# Mutating a minibinder against a Sporosarcina transcriptional regulator

The target is a helix-turn-helix transcriptional regulator from Sporosarcina.

Target sequence: MAATTNFIRLVGEHLRMIRELKGINQEELAENAGIARARISEIENGKGNATLGTLAKVMEALEIAPMEIFNFQNLSNTTDITDKKLLIEIHRARLMERELSEIQYVIDNTETVLKLMDKKTGYGKK

Starting binder sequence: SKSLDEQELEYAAENFGFFVSLYREDGGDDPEAERFLKEAAQQLIDKFAHNPELVKKAEKLVEALLENDDDEEVLEEFFN

Modelled complex:
């Protein structure tokens, strides 16, 4: 029971991150999923009244394959690695649908940003 | 000790078990939720398609999680 509540909260946090990465707001997601916007807000904030059927509609609207439920952190061993795997898998799936030249452009820009972050936050600092 | 693939199966099974428990708490009669779980289960099994021993374990594990109310007991049996 307590583990189920923590899991619902974890799922909501991950769904919010995915929605934000896709650049859509709660109202757009609600329209696409066919549910009230207030329900989206409750799900993302970990309120415990969402059904699996409702979660499935939200995941489908976000274009998350059902197997992605296996990439959420479990309640007994929550780690940053699970969050990273989910975010990376979503980006991989989106990129696979793009032309090669678009993918190369994204790769080049990612490397530039990462180099700037290294200089600003981790380079030579304690 | 566990292989990397078996560790991955264990993590996936834990998450699947939580979704099954959520489905049961809502009464266990929503056809859309049932379809979602069945599709997720099949994708889990397919993920290990190149390792027949893991496919068999995944199939038994999914069946056990769907049939038993106590997902913690199932996971302990399969991975301890």
């Amino acid at each position: 029971m307590a583990a189920t509540t923590n899991f619902i909260r974890l799922v909501g946090e991950h769904l919010r991150m995915i929605r934000e990465l896709k650049g859509i707001n709660q109202e757009e997601l609600a329209e696409n999923a066919g549910i009230a916007r207030a329900r989206i807000s409750e799900i993302e904030n970990g309120k415990g009244n969402a059904t699996l059927g409702t979660l499935a509609k939200v995941m489908e609207a976000l274009e998350i394959a059902p197997m992605e439920i296996f990439n959420f952190q479990n309640l007994s061993n929550t780690t940053d690695i699970t969050d990273k795997k989910l975010l990376i898998e979503i980006h991989r799936a989106r990129l696979m649908e793009r032309e090669l030249s678009e993918i190369q452009y994204v790769i080049d820009n990612t490397e530039t940003v990462l180099k700037l972050m290294d200089k600003k936050t981790g380079y030579g600092k304690k | 000790s566990k292989s990397l693939d078996e560790q991955e199966l264990e993590y996936a099974a834990e998450n699947f078990g939580f979704f099954v428990s959520l489905y049961r708490e809502d009464g266990g009669d929503d056809p859309e939720a049932e379809r979602f779980l069945k599709e997720a289960a099949q994708q889990l099994i397919d993920k290990f398609a190149h390792n027949p021993e893991l496919v068999k374990k995944a199939e038994k594990l999914v069946e056990a999680l769907l049939e038993n109310d106590d997902d913690e007991e199932v996971l302990e049996e399969f991975f301890n």

All structures and binding effects described here are inferred by computation rather than observed in experiments.

## The binder's second helix and the surface it faces

Problem: Is Glu32Ile/Phe36Gln predicted to make the starting design a weaker binder of the target?

Solution: Yes, far weaker, and the variant has no reliable pose. The binder's Glu32 originally lies against the target's Lys57, near the like-charged Glu60. Its Phe36 covers the target's Leu52, Ala56, Met59, Pro66 and Ile69. Polar glutamine probably suits that oily patch poorly, though this variant cannot separate the mutations. The starting sequence remains the working design.

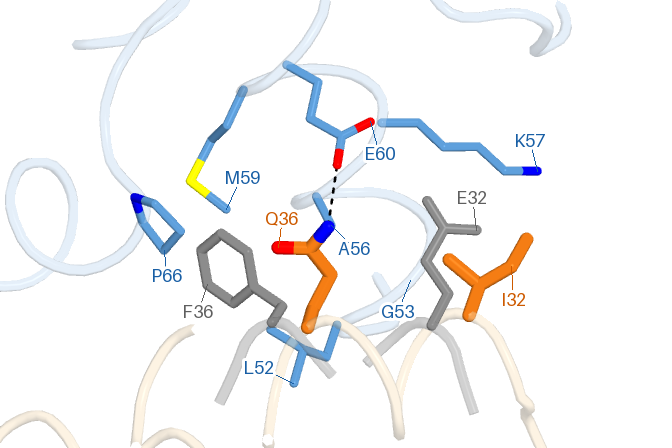
Glu32Ile/Phe36Gln near the target's Leu52, Lys57, Met59 and Glu60, with old side chains gray, new ones orange and target residues blue. In every panel, a dashed line is a polar contact in that particular model; the text counts only contacts that most of the models share.

Problem: Categorise the predicted effect of Ala40Trp: affinity-enhancing, affinity-reducing or affinity-neutral.

Solution: Affinity-reducing in the model, so it is dropped. Ala40, in the binder's second helix, fits against Pro66 and Ile69 in a target loop. The variant cannot be placed with confidence, and tryptophan may simply be too large for a space that a methyl group fills.

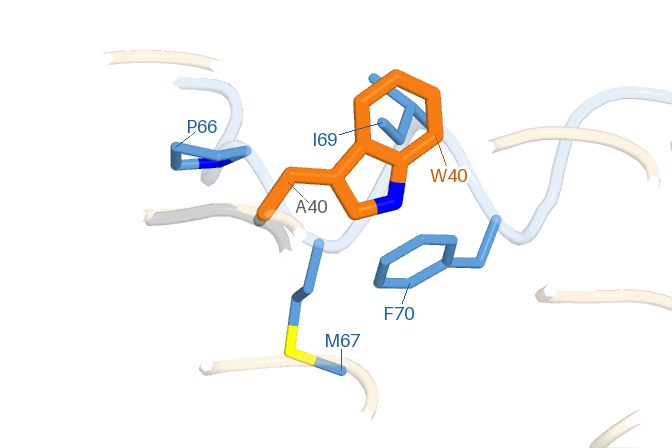
Ala40Trp laid onto the earlier pose, beside the target's Pro66, Met67, Ile69 and Phe70.

Problem: Rate Ala12Phe/Phe36Leu for predicted binding: helps, hurts or neutral?

Solution: Hurts badly in the prediction, leaving no trustworthy pose, and is discarded. Ala12, in the binder's first helix, rests on the target's Phe70, where an added ring could cause crowding. Leucine at 36 is still hydrophobic but may cover less of the target patch between Leu52 and Ile69. Either mutation could be responsible.

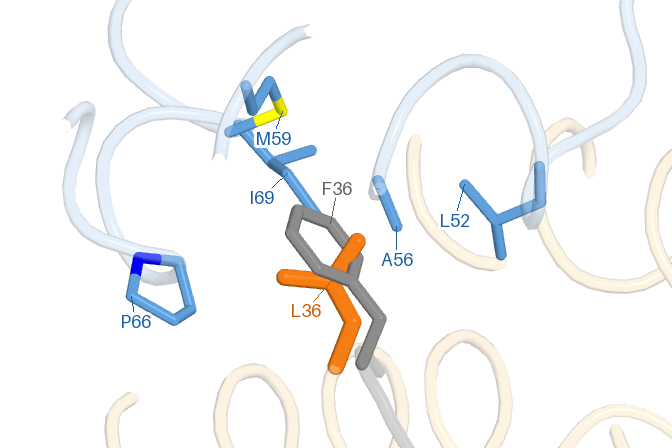
Phe36Leu facing the target's Leu52, Ala56, Met59, Pro66 and Ile69.

Problem: Which direction does predicted affinity move with Ala33Tyr?

Solution: Steeply downward, so the working design stands. The binder's Ala33 sits against Leu52, in a target helix. With tyrosine no convincing complex emerges, which suggests that the helices approach too closely here to admit a ring.

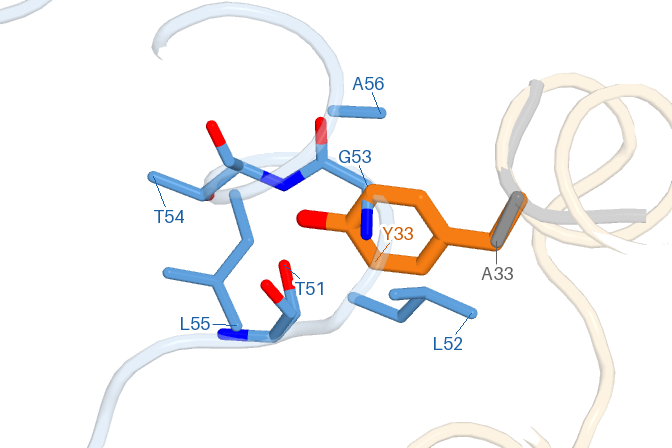
Ala33Tyr laid onto the earlier pose, next to the target's Thr51, Leu52 and Gly53.

## Along the binder's first helix

Problem: Does Tyr23Val cost us anything in predicted binding?

Solution: Yes, a great deal is predicted to be lost, and the mutation is not kept. The binder's Tyr23 only grazes the target's Leu52, so its contacts do not explain why the variant lacks a dependable pose. The ring may support the binder's own fold, and valine is also a poor helix former.

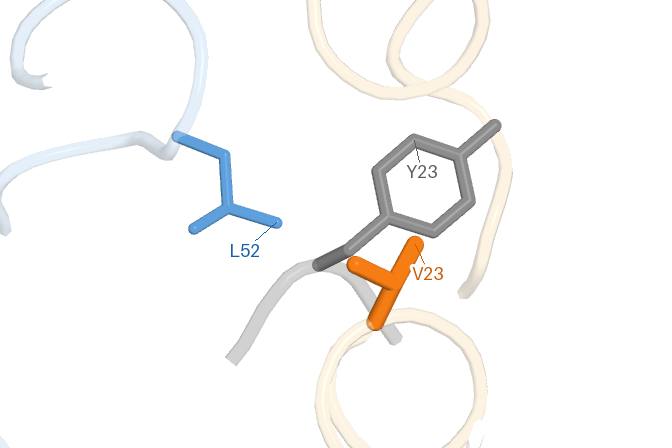
Tyr23Val near the target's Leu52.

Problem: Is Tyr11Ser/Ala41Pro expected to weaken binding?

Solution: Yes, predicted binding is weaker, the pose is uncertain, and neither mutation is retained. The binder's Tyr11 merely brushes the target's Asn74 and Asn77, as its Ala41 does the target's Phe70. Such light contacts explain little. Proline, lacking a backbone NH, could disrupt the second helix, but its effect is not isolated.

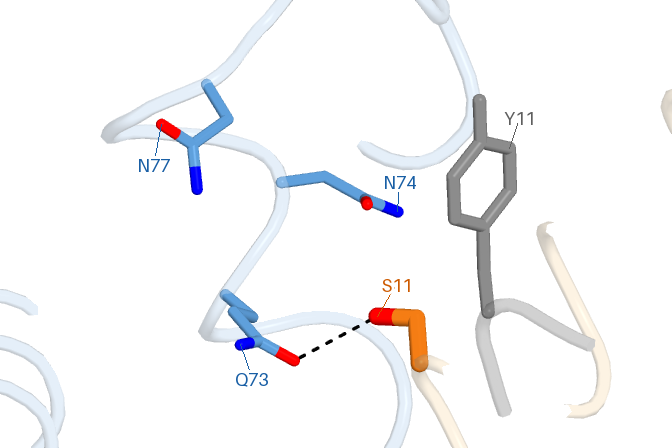
Tyr11Ser near the target's Gln73, Asn74 and Asn77.

Problem: Is Glu14Gln/Phe19His best categorised as affinity-enhancing, affinity-reducing or affinity-neutral in the model?

Solution: Strongly affinity-reducing in the model, with no reliable pose, so it is set aside. The binder's Glu14 has no lasting target contact, whereas its Phe19 nestles among the target's Phe7, Leu52 and Ile69. A polar histidine in that hydrophobic setting is the likelier cause, although the pair alone cannot establish this.

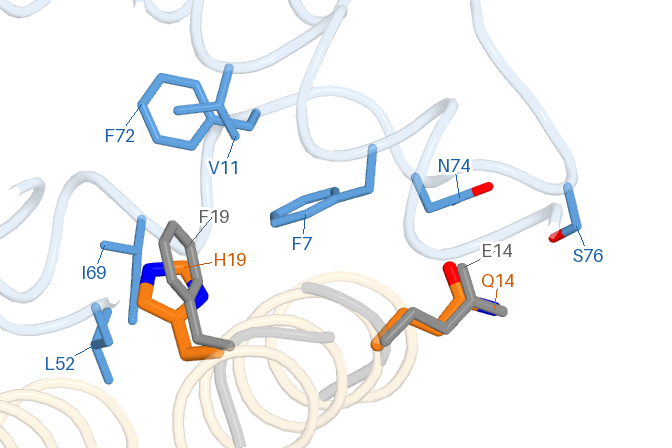
Glu14Gln/Phe19His laid onto the earlier pose, with the target's Phe7, Leu52, Ile69 and Asn74.

Problem: Rate the predicted effect of Leu22Pro: helps, hurts or neutral?

Solution: Hurts predicted binding, so leucine stays. The binder's Leu22 leans on the target's Leu52, while proline makes no persistent contact. The binder's Asp26 also leaves the target's Thr51, though its Glu32 gains Gly53 on the target. Lost hydrophobic contact and a distorted first helix may both contribute.

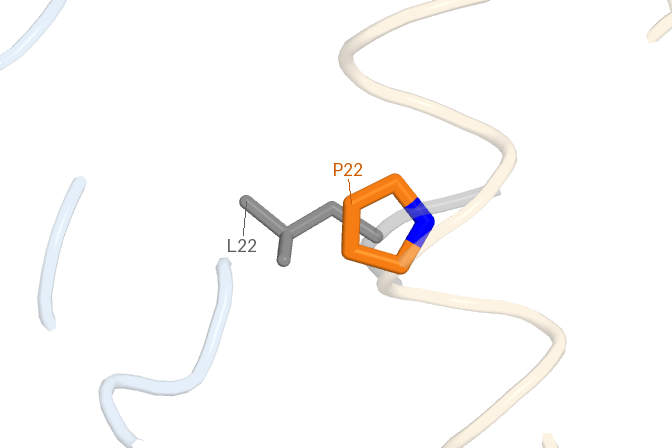
Leu22Pro with the old binder laid onto the new pose, where no target residue is close enough to be drawn.

Problem: Which way does computed affinity move with Phe16Trp?

Solution: Essentially nowhere; computed affinity stays put, and so does the working design. The binder's Phe16 touches the target's Phe70, and tryptophan reaches Ile69 as well. The larger ring apparently fits, but the added contact brings no clear benefit.

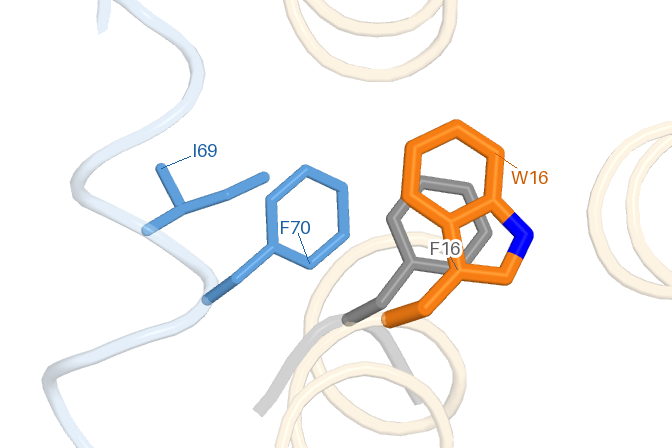
Phe16Trp beside the target's Ile69 and Phe70.

## The second helix and the edges of the interface

Problem: Does Gln43Val carry a predicted cost in binding?

Solution: No cost; predicted binding holds, but without a gain the mutation is not adopted. The binder's Gln43 lies against the target's Met67 and hydrogen-bonds to its backbone. Valine cannot make that side-chain bond and meets the target's Pro66 and Phe70 instead. Elsewhere, gains such as binder Lys47 on target Met67 seem to offset losses such as binder Phe36 and Glu39 leaving target Pro66.

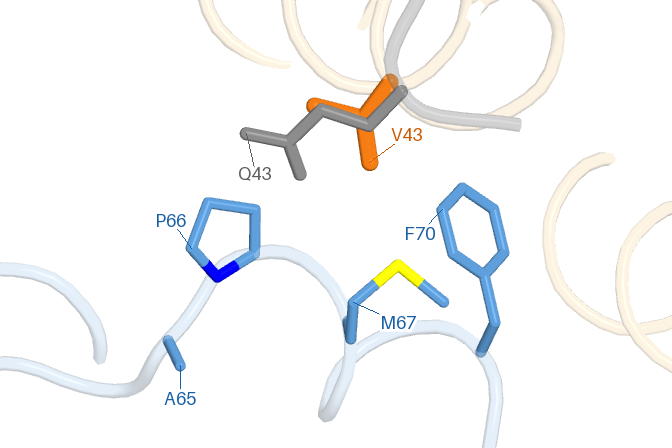
Gln43Val near the target's Pro66, Met67 and Phe70.

Problem: Does Ala33Ile make this a weaker binder in the prediction?

Solution: Yes, predicted to be much weaker, with no credible pose, and it is rejected. Isoleucine might seem a natural partner for the target's Leu52, which the binder's Ala33 touches. Yet it fares like tyrosine, suggesting that space matters more here than hydrophobicity.

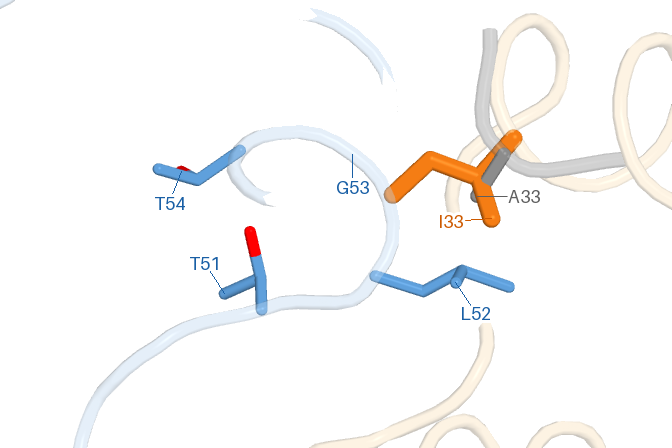
Ala33Ile laid onto the earlier pose, next to the target's Thr51, Leu52, Gly53 and Thr54.

Problem: Categorise Phe36Gln alone by its predicted effect: affinity-enhancing, affinity-reducing or affinity-neutral.

Solution: Sharply affinity-reducing in the model, so phenylalanine stays. This mutation is enough to leave the pose unresolved without Glu32Ile. The target's Leu52, Ala56, Met59, Pro66 and Ile69 appear to need the broad nonpolar face of the binder's ring, which an amide cannot supply.

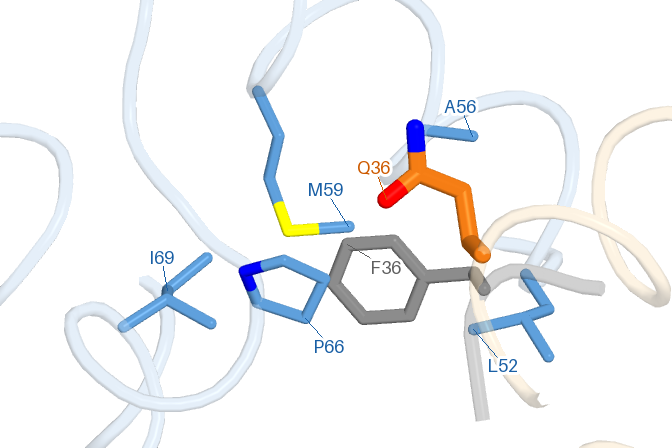
Phe36Gln facing the target's Leu52, Ala56, Met59, Pro66 and Ile69.

Problem: Rate Glu14Gln on its own for predicted binding: helps, hurts or neutral?

Solution: Neutral in the prediction, and not carried forward. Neither side chain at this first-helix position steadily engages the target, and the loss of contact between binder Ala40 and target Ile69 seems to matter little. This points to Phe19His as the damaging half of the earlier pair.

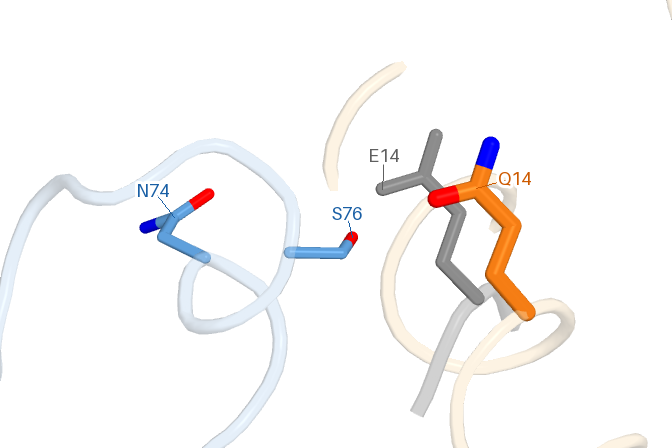
Glu14Gln with the target's Asn74 and Ser76.

Problem: In which direction does Glu8Phe move predicted affinity?

Solution: Predicted affinity stays about where it is, and the working design is unchanged. Glu8, early in the binder's first helix, has no stable target contact, and phenylalanine only skims the target's Phe70 and Asn71. Binder Glu32 meanwhile slips off target Lys57. A ring this peripheral probably buries too little surface to help.

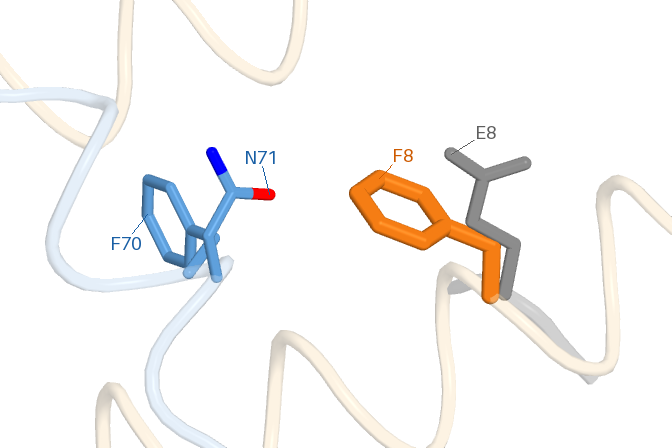
Glu8Phe with the old binder laid onto the new pose, near the target's Phe70 and Asn71.

Problem: Does Glu32Pro cost any predicted binding?

Solution: No, predicted binding holds level, and the mutation is left out. Proline keeps the contact with the target's Lys57 and removes a negative charge near its Glu60, which now forms a salt bridge with the binder's Arg35. Against this, binder Phe16 loses target Phe70 and binder Ala40 loses target Ile69. Proline is probably tolerated because it sits at the start of the second helix.

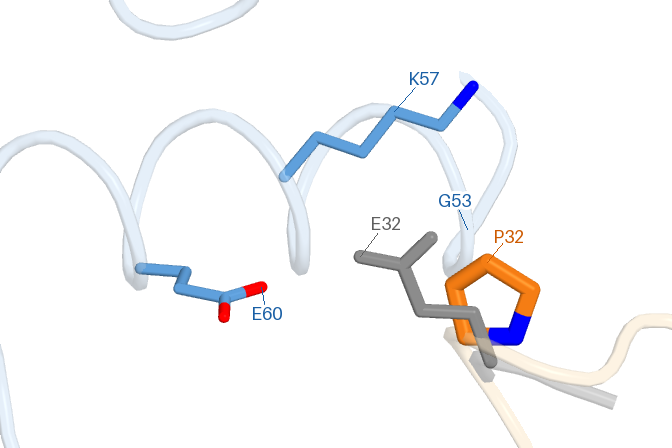
Glu32Pro beside the target's Gly53, Lys57 and Glu60.

Problem: Is Ala33Gly predicted to make this a weaker binder?

Solution: No, a stronger one in the prediction, and the variant becomes the working design. Where alanine presses on the target's Leu52, glycine only lightly touches Leu52 and Gly53. The binder's Asp30 now hydrogen-bonds to the backbone of target Gly53, its Glu32 moves from target Lys57 onto Gly53, and its Gln43 reaches target Pro66, while its Ala40 loses target Ile69. Removing the methyl group plausibly lets the proteins settle closer, consistent with the results for tyrosine and isoleucine.

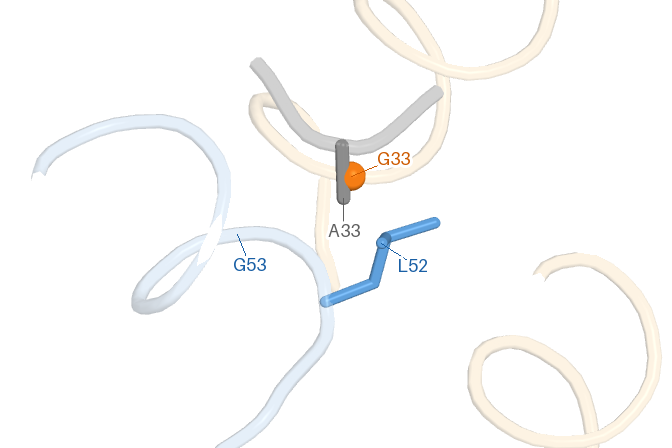
Ala33Gly next to the target's Leu52 and Gly53.

## Around the target's Phe7 and Met67

Problem: Categorise the predicted effect of Phe19Leu on the Gly33 design: affinity-enhancing, affinity-reducing or affinity-neutral.

Solution: Affinity-neutral in the model, so the working design keeps phenylalanine. Here the binder's Phe19 touches the target's Phe7, Val11, Leu52, Met59, Ile69 and Phe72, while leucine retains only Phe7 and Ile69. The contacts do not explain why this costs so little, but the contrast with histidine suggests that staying nonpolar matters.

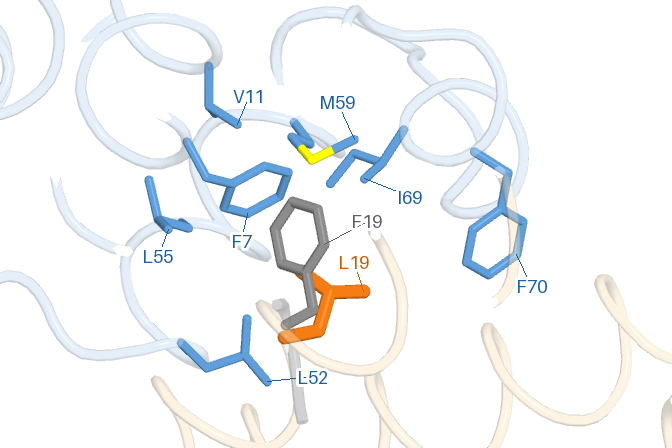
Phe19Leu among the target's Phe7, Val11, Leu52, Met59 and Ile69.

Problem: Rate Asn15Leu/Gln43Glu for predicted binding: helps, hurts or neutral?

Solution: Helps predicted binding, and both mutations join Gly33 in the working design. The binder's Asn15 rests on the target's Phe70 and hydrogen-bonds to the backbone of Ile69, Phe70 and Phe72. Leucine trades those bonds for hydrophobic packing with the target's Phe7, Met67, Ile69 and Phe70. The binder's Glu43 keeps its contact and backbone hydrogen bond with target Met67, but leaves Pro66 and sits near the like-charged Glu68.

The pose also shifts. Binder Glu14 gains target Phe7, binder Phe18 gains target Ile8, and binder Ala12 loses target Phe70. The binder's Phe19 exchanges the target's Phe7 and Ile69 for Leu55. Burying leucine is a plausible source of the gain, but neither mutation is tested alone.

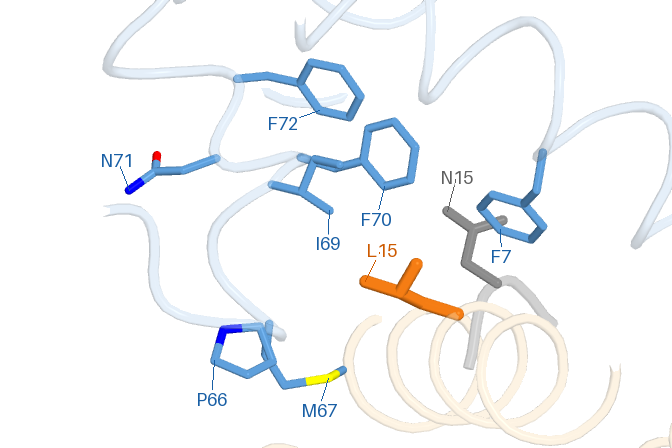
Asn15Leu beside the target's Phe7, Met67, Ile69 and Phe70.

Problem: Which direction does predicted affinity move with Phe19Trp?

Solution: Upward in the prediction, and the mutation is kept. In the shifted pose, the binder's Phe19 touches the target's Leu52, Leu55, Pro66 and Met67. Tryptophan instead spans Phe7, Val11, Leu52, Met59 and Ile69, and hydrogen-bonds to the backbone of Pro66. The pose moves again: binder Leu22 gains target Phe7 and Ile8, binder Phe18 trades target Ile8 for Ala3, and binder Glu14 leaves target Phe7. Indole probably suits this pocket because it combines a wide nonpolar surface with an NH donor, whereas histidine offers a donor on a small polar ring.

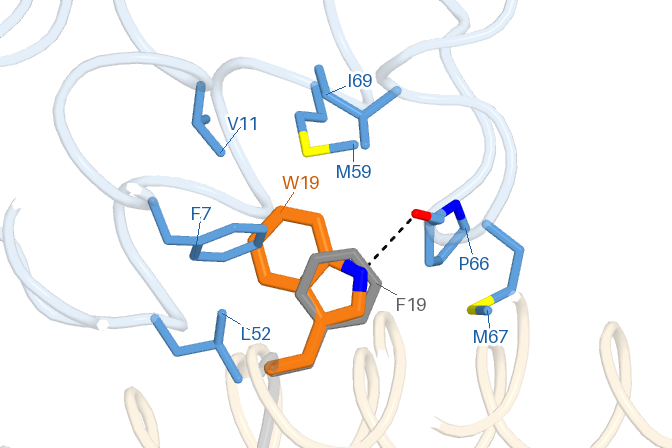
Phe19Trp with the old binder laid onto the new pose, among the target's Phe7, Val11, Leu52, Met59, Pro66 and Ile69.

## What this target wants from a binder

The best design carries Asn15Leu/Phe19Trp/Ala33Gly/Gln43Glu. Its interface is modelled with confidence, and its predicted binding is far better than that of the starting design.

Final binder sequence: SKSLDEQELEYAAELFGFWVSLYREDGGDDPEGERFLKEAAQELIDKFAHNPELVKKAEKLVEALLENDDDEEVLEEFFN

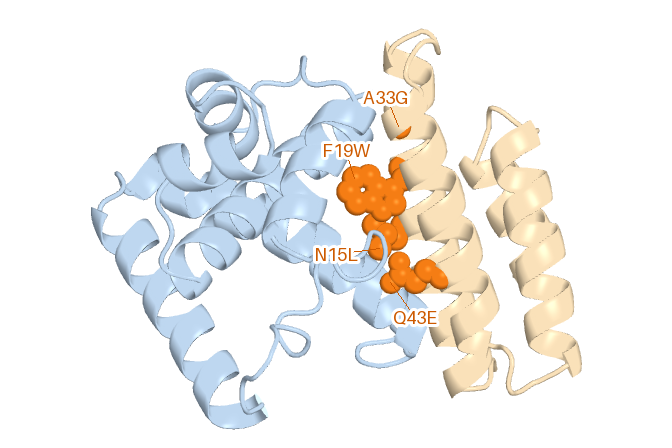
The whole final complex, with the target pale blue, the binder pale orange and side chains that differ from the start as orange spheres.

The predictions favor a hydrophobic center covering the target's Phe7, Leu52, Met59 and the loop from Pro66 to Phe70. On the binder's first helix, that means tryptophan at 19, flanked by nonpolar Leu15, Phe18 and Leu22, with Tyr23 retained. On the second helix, they favor phenylalanine at 36 and very little bulk nearby: glycine at 33 and alanine at 40.

Polar contacts line the modelled rim. The binder's Asp26 and Asp30 hydrogen-bond to the target backbone around Leu52 and Gly53, and its Glu43 to that of Met67. Binder Glu32 and Arg35 form salt bridges with target Lys57 and Glu60, respectively. Positions 32 and 43 seem permissive, as do 8, 14 and 16, for the substitutions tried singly.

The predictions argue against bulk at binder positions 33 and 40, a polar side chain at 36, valine at 23 and proline at 22. Histidine at 19 and proline at 41 are also suspect, though each appears only alongside another mutation.